# Nanobody substitutions at the surface of a YcfA-like protein

The target was a YcfA-like protein from Cyanobacteriota.

Target sequence: MTKLTKLVKRFLSEPSELRFSEVYSLLNAFGYQEIRSSGSHHIFRNAQGQNLVVPKTGGKMVKRTYIKQIVYFLELEKWYAEHQDET

Starting nanobody, numbered sequentially along the chain: EVQLVESGGGLVQPGGSLTLSCAASGFTLSNYIVAWYRQAPGKKRELVAGVLNDEPLAYMDSVKGRFTISRDNAKNSVYLQMNSLRAEDTAVYYCAARDIDDRGKKYWGQGTLVTVSS

A model of the two together, with the target as the first chain:
């Protein structure tokens, strides 16, 4: 299992929180780059011009609500099913 | 018995406005992540905007400032206000929802056509 597949699996468990650095790494692997931050809100954009807003709590964590949003909007469940069969 | 129903699509001139509605029946949208997608002929479906609770946390650059997503839990509905419409906004628009706690509970509407043409 690759580093990315392990990270996606962690997102799919929808934990109470993840480190912002983990969210940053996942979004970068899916083509999203951080383009701006204002206070706790971090905005990521992909090459297609789609944006995701990621609120950071306590300066370092991302709460479950936003992990669930990433799982849904990036379709991580579909991605994991497709890449697990190709390992 | 369980469905999402989109309405409000139609033919509009460039620069015009439309409001799309997405109403849920058979379940309560308040515990759902809701998104609007669109698909133009010959193109892949793309995420237009998404909302969790009352906070719009996903959007496209090309619609920012023109489209506003909102949720009204009392009406069990989500809306997409589309202003300053352009020909490239022509597509079938779909409402989609996923239960926050059970991602196996996912629903799609049948779509509503928006045509922007002079």
């Amino acid at each position: 299992m690759t580093k990315l597949t392990k990270l996606v699996k962690r997102f799919l468990s929808e934990p109470s929180e993840l480190r912002f650095s983990e969210v940053y790494s996942l979004l970068n692997a899916f083509g999203y780059q951080e383009i701006r931050s204002s206070g706790s809100h971090h905005i990521f954009r992909n090459a297609q011009g789609q944006n995701l807003v990621v609120p950071k709590t306590g300066g370092k964590m991302v709460k479950r609500t936003y992990i669930k949003q990433i799982v849904y909007f990036l379709e991580l469940e579909k991605w994991y099913a497709e890449h697990q069969d190709e390992t | 018995e369980v469905q999402l129903v989109e309405s409000g699509g139609g033919l509009v001139q460039p620069g015009g406005s439309l409001t799309l509605s997405c109403a849920a029946s058979g379940f309560t949208l308040s515990n759902y992540i809701v998104a609007w997608y669109r698909q133009a002929p010959g193109k892949k479906r793309e995420l237009v905007a998404g909302v969790l609770n009352d906070e719009p946390l996903a959007y496209m650059d090309s619609v920012k400032g023109r489209f506003t997503i909102s949720r009204d839990n009392a009406k069990n509905s989500v809306y997409l206000q589309m202003n300053s419409l352009r020909a490239e906004d022509t597509a079938v628009y779909y409402c989609a929802a996923r239960d926050i706690d059970d991602r196996g509970k996912k629903y799609w509407g049948q779509g509503t056509l928006v045509t922007v043409s002079s």

All structures and binding effects described here were predicted by computation, and none was measured in an experiment.

## The CDR2 edge and its neighbours

The first candidate changed the binder's E to D at position 55, in CDR2, and predicted affinity was essentially unchanged. The glutamate had hydrogen-bonded to target H41, whereas the shorter aspartate found no lasting partner, which suggested that this bond contributed little. The starting nanobody remained the parent sequence.

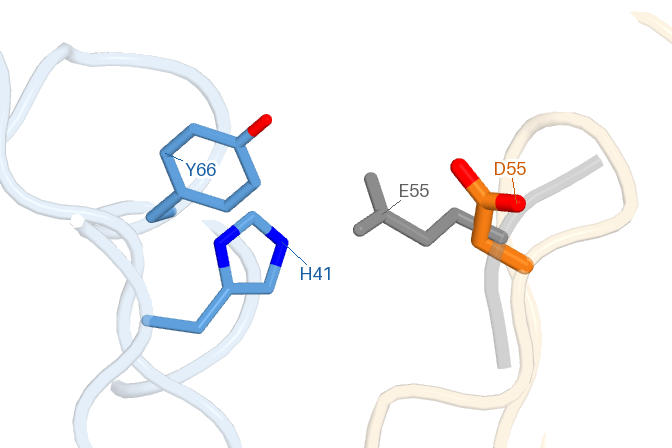
E to D at position 55 near target H41 and Y66, with the old side chain gray, the new one orange and target residues blue. Here and below, any dashes link polar atoms that lie close in one sampled model; the text goes by what most predictions agree on, which may be fewer bonds.

Combining I to P at position 33, in CDR1, with P to L at position 56, in CDR2, brought a large predicted loss. I33 had rested against K68, Y72 and F73 on a target helix, while P56 had no regular partner. The candidate could not be placed reliably and was dropped. Proline might have distorted the CDR1 backbone, although the paired change left the cause open.

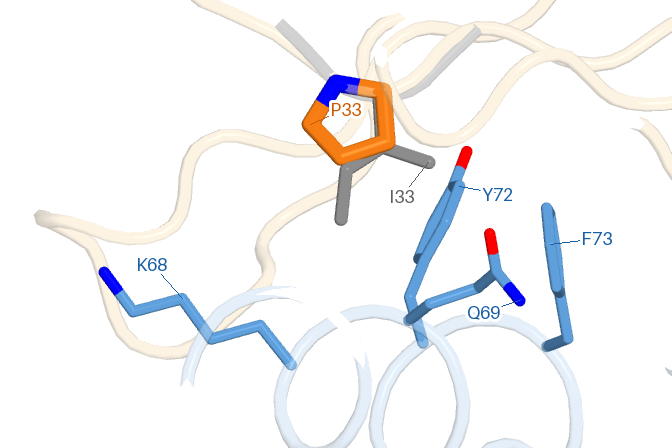
I to P at position 33, overlaid on the parent pose beside target K68, Q69, Y72 and F73.

With L to F at position 57, the next candidate scored level with the parent sequence and was not adopted. Phenylalanine kept the main-chain hydrogen bond to target V53 and the packing against Q69, but gave up leucine's packing against target V53 and Y66. Binder I33 also lost touch with target F73, and binder A97 with target Y72. The larger ring appeared to be tolerated without offering any advantage.

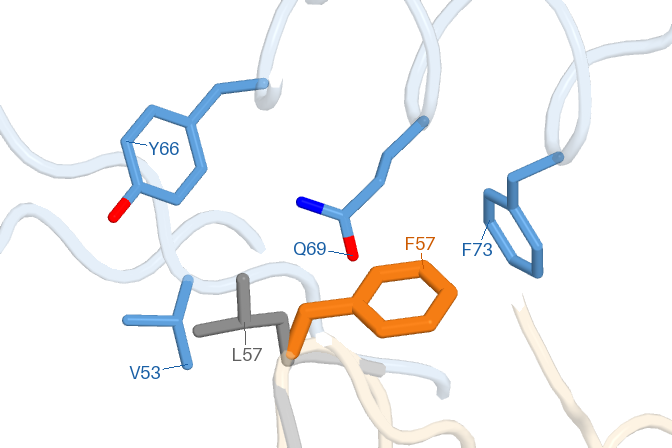
L to F at position 57 among target V53, Y66, Q69 and F73.

Y to Q at position 59, A to V at position 96 and I to E at position 100 together came out far behind in the prediction. Y59 had lain against target N51 and paired with its backbone. In CDR3, A96 had only grazed target Y72, and I100 had packed against and hydrogen-bonded to target K68. No dependable complex emerged to show which substitution mattered, and none was kept.

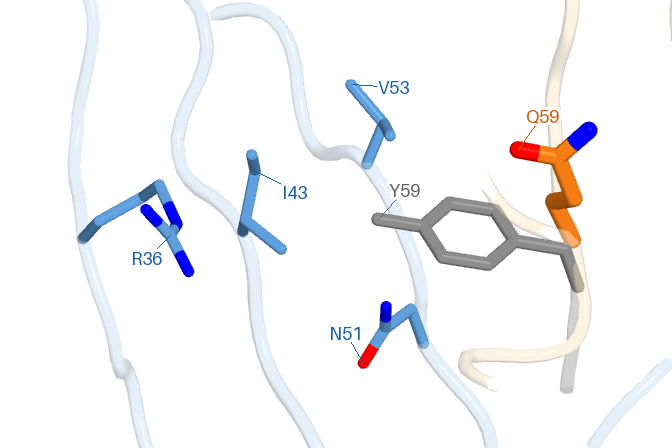
Y to Q at position 59 with target R36, I43, N51 and V53.

## CDR1 and CDR2 beside the target helix

The next candidate carried L to I at position 29, I to T at position 33 and G to D at position 104. Predicted affinity rose, and it became the parent sequence. Like isoleucine, T33 sat against target Y72 and F73, but it exchanged contact with target K68 for packing and a hydrogen bond with Q69. Threonine offers both a methyl and a hydroxyl group, a plausible match for this partly aromatic, partly polar patch. Position 29 stayed out of contact, and D104 lay near the similarly charged target E77. The gain could be credited only to the set as a whole.

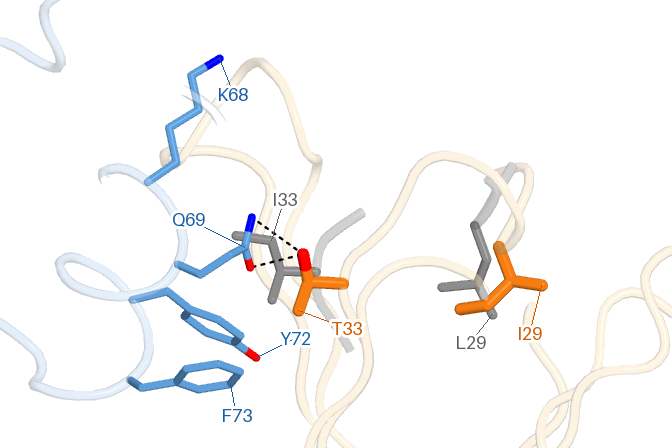
I to T at position 33 and L to I at position 29, with target K68, Q69, Y72 and F73.

Substituting N to D at position 53 made predicted affinity fall steeply, so asparagine stayed. This CDR2 residue had made no persistent contact with the target, and the candidate had no trustworthy binding pose. The contacts therefore did not explain the result.

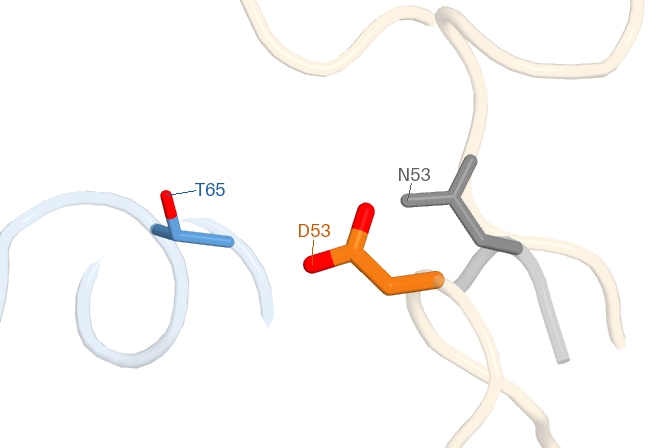
N to D at position 53 near target T65.

A candidate with L to Y at position 57, Y to T at position 59 and D to Q at position 101 scored far below the parent sequence and was discarded. L57 and Y59 had bonded backbone to backbone with V53 and N51 of a target strand, and D101 had formed a salt bridge with target K68. The new arrangement was uncertain, but disturbed strand pairing, the missing charge or both could have been responsible.

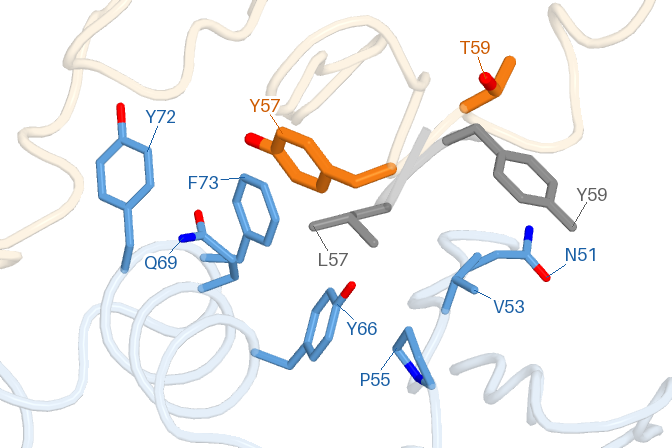
L to Y at position 57 and Y to T at position 59, overlaid on the parent pose with target N51, V53, P55, Y66, Q69, Y72 and F73.

On its own, T to L at position 33 was expected to hurt binding. Leucine still touched target Q69 and Y72, but it lacked threonine's hydrogen bond to Q69 and its contact with F73. Binder R98 also came close to the like charge of target K68. This single substitution supported the inference that a small hydroxyl-bearing side chain suited the site, and threonine was retained.

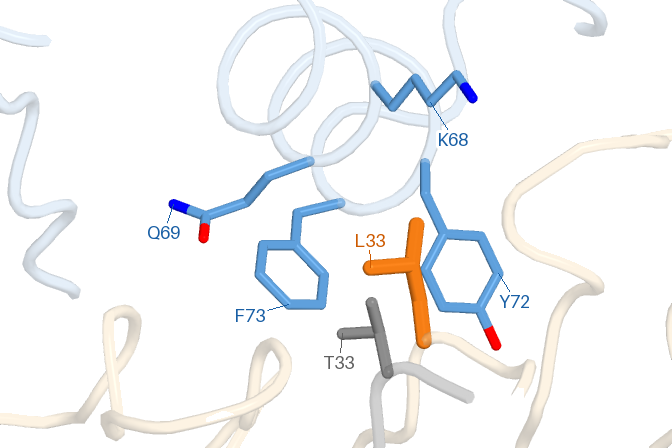
T to L at position 33 facing target K68, Q69, Y72 and F73.

## The CDR3 charges and the CDR2 flank

E to L at position 55, R to Y at position 103 and D to K at position 104 jointly produced a large predicted loss and were set aside. R103 had formed salt bridges with target E14 and E77 and a hydrogen bond to the backbone of target L12. E55 had bonded to target H41 and Y66, and D104 had sat near target E77. Neutral tyrosine could not replace arginine's charge pairing, a possible cause that the poorly defined complex could not confirm.

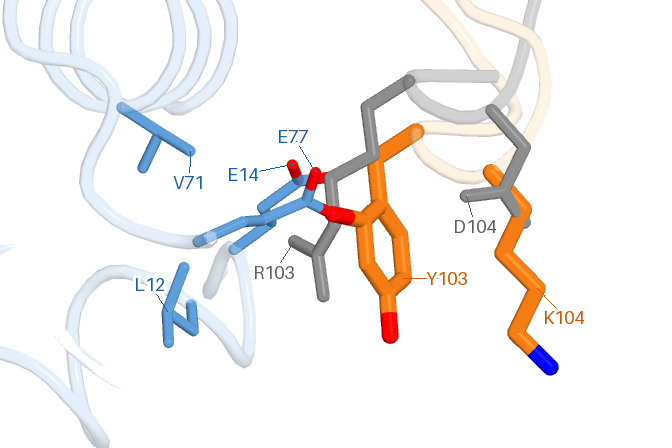
R to Y at position 103 and D to K at position 104, with target L12, E14, V71 and E77.

When L to F at position 52, A to G at position 58 and R to E at position 98 were combined, predicted affinity fell sharply. Binder L52 had brushed target T65 and Q69, A58 had rested on target F73, and R98 had paired with target E14 while lying against Y72. The substitutions added bulk, removed a packing methyl group and reversed a charge, any of which might have contributed. The candidate found no convincing placement and was dropped.

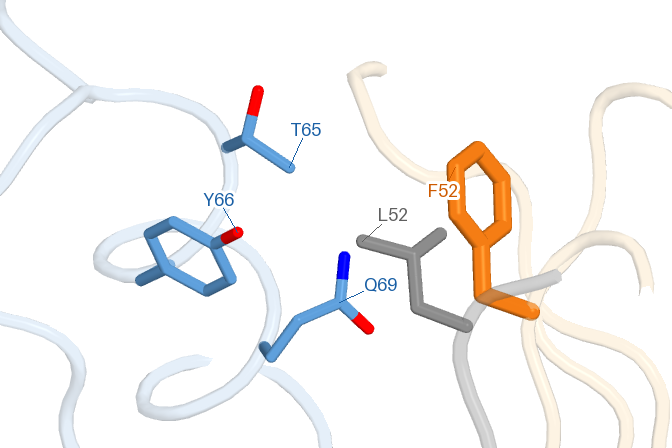
L to F at position 52, overlaid on the parent pose near target T65, Y66 and Q69.

I to L at position 29, which restored the starting residue, was paired with P to L at position 56. This candidate came out ahead in the prediction and became the parent sequence. Both before and after, position 29 had no consistent target contact and position 56 only skimmed target V53, so the contacts offered no explanation. Removing proline might have relaxed the backbone next to binder L57, but neither substitution was tested alone.

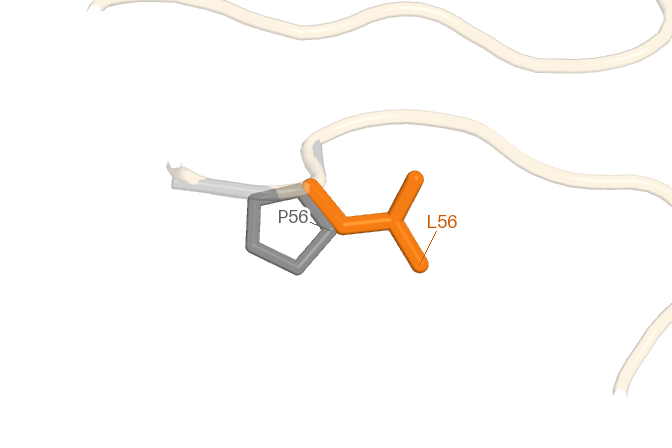
P to L at position 56, with no target residue close enough to be drawn.

The combination of T to Y at position 33, D to A at position 104 and K to D at position 106 scored below the parent sequence and was not kept. Y33 still lay against target Q69, but without threonine's hydrogen bond or its contacts with target Y72 and F73. A104 removed a like charge near target E77, while D106 lost lysine's salt bridge to that residue. Binder R98 and R103 also lost their respective links to target E14 and the L12 backbone, suggesting a wider disturbance of CDR3.

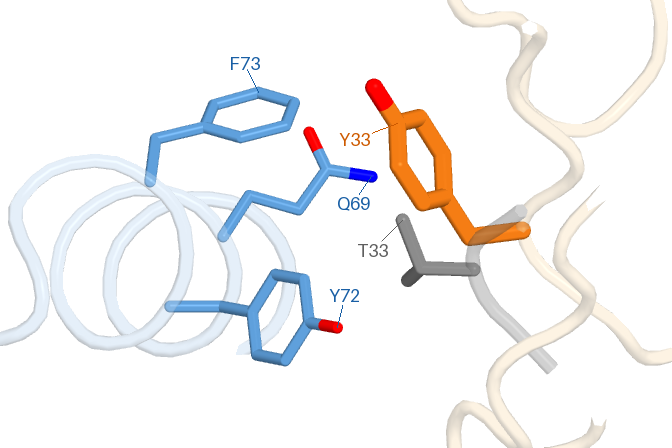
T to Y at position 33 beside target Q69, Y72 and F73.

Tested alone, R to E at position 98 gave a large predicted loss, and arginine stayed. R98 had formed a salt bridge with target E14 and leaned on target Y72. No reliable complex was obtained with glutamate, which would probably have repelled E14. This substitution could thus have been enough to account for the loss in the earlier combination that contained it.

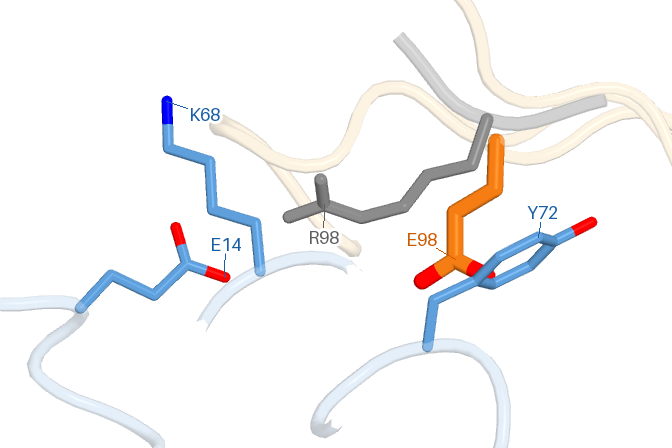
R to E at position 98, overlaid on the parent pose with target E14, K68 and Y72.

## Around target Y72 and F73

Changing A to V at position 35, in CDR1, was expected to help binding, and the candidate became the parent sequence. Alanine had scarcely reached target F73, whereas valine nestled against both Y72 and F73. Its extra methyl groups presumably filled space beside the aromatic rings. Elsewhere, binder E55 gained packing against target Y66, and binder K106 lost its salt bridge to target E77, which appeared to be dispensable.

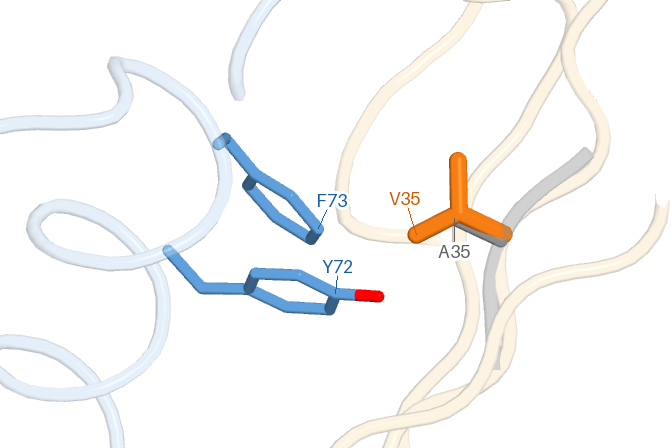
A to V at position 35 next to target Y72 and F73.

With R to M at position 98, the following candidate came out behind in the prediction and was not adopted. Methionine preserved the packing on target Y72, but lost arginine's salt bridge to target E14 and hydrogen bond to the K68 backbone. Binder R45 and D101 lost their salt bridges to target E75 and K68, and binder E55 its packing on target Y66, although binder K106 regained target E77. A long nonpolar chain seemed to supply only part of what arginine provided.

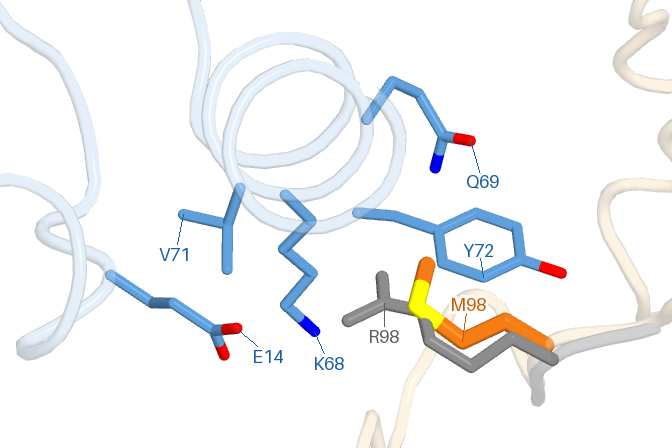
R to M at position 98 among target E14, K68, Q69, V71 and Y72.

L to F at position 57, Y to R at position 59 and R to Y at position 98 together scored far below the parent sequence, which was retained. L57 had been seated among target V53, P55, Y66, Q69 and F73, Y59 against target N51, and R98 beside target E14. The candidate's pose was unresolved. Since F57 had been tolerated in an earlier background, the other substitutions were the likelier causes: Y98 removed a salt bridge, and R59 could have repelled target R36.

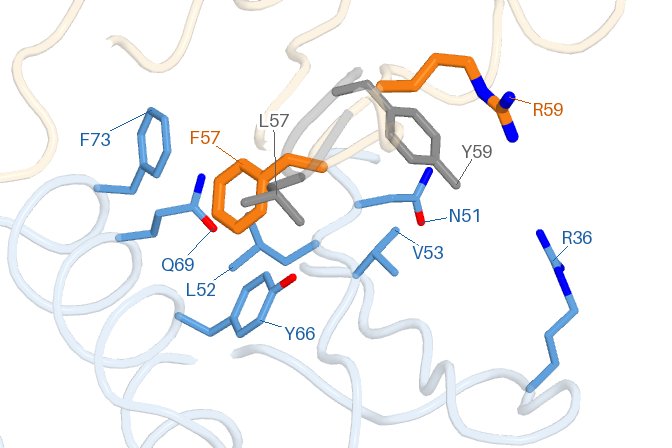
L to F at position 57 and Y to R at position 59, with target R36, N51, L52, V53, Y66, Q69 and F73.

After T to N at position 33, I to W at position 100 and D to Y at position 104, predicted affinity fell a long way. T33 had engaged target Q69, Y72 and F73, the I100 backbone had bonded to target K68, and D104 had neighboured target E77. Asparagine lacked threonine's methyl group, and the new rings might have crowded CDR3. Without a credible pose these explanations remained tentative, and the substitutions were left out.

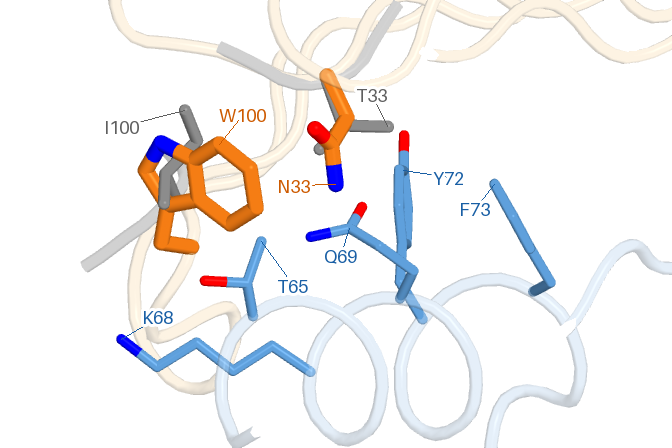
I to W at position 100 and T to N at position 33, overlaid on the parent pose with target T65, K68, Q69, Y72 and F73.

## The whole interface

The best candidate overall was the one that introduced V35, and its predicted affinity stood far above that of the starting nanobody. It differed from the start by I to T at position 33, A to V at position 35, P to L at position 56 and G to D at position 104.

Final sequence: EVQLVESGGGLVQPGGSLTLSCAASGFTLSNYTVVWYRQAPGKKRELVAGVLNDELLAYMDSVKGRFTISRDNAKNSVYLQMNSLRAEDTAVYYCAARDIDDRDKKYWGQGTLVTVSS

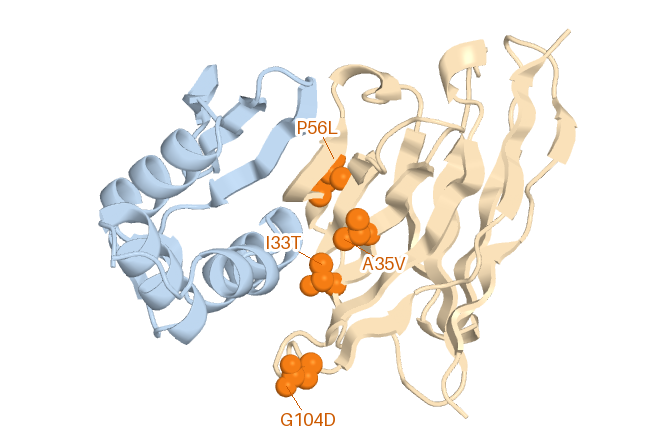
The final complex, with the target pale blue, the binder pale orange and side chains that differ from the start shown as orange spheres.

Against the target helix, the predictions favored compact, branched binder side chains: valine at position 35 to meet target Y72 and F73, and threonine at 33 to touch the same rings while hydrogen-bonding to target Q69. Along the target strand, the favored sequence kept binder L57 and Y59 paired with target V53 and N51, with binder D61 forming a salt bridge to target R45. In CDR3, the predictions favored arginine at 98 opposite target E14 and, on less direct evidence, arginine at 103 between target E14 and E77. Binder L56 and D104 were carried forward only in combinations, so their separate value was unknown.

The predictions argued against neutralizing or reversing the charge at binder position 98, placing aspartate at 53, or exchanging the threonine at 33 for a bulkier side chain. Every combination that replaced binder Y59 also fell far behind, which made tyrosine the prudent choice there.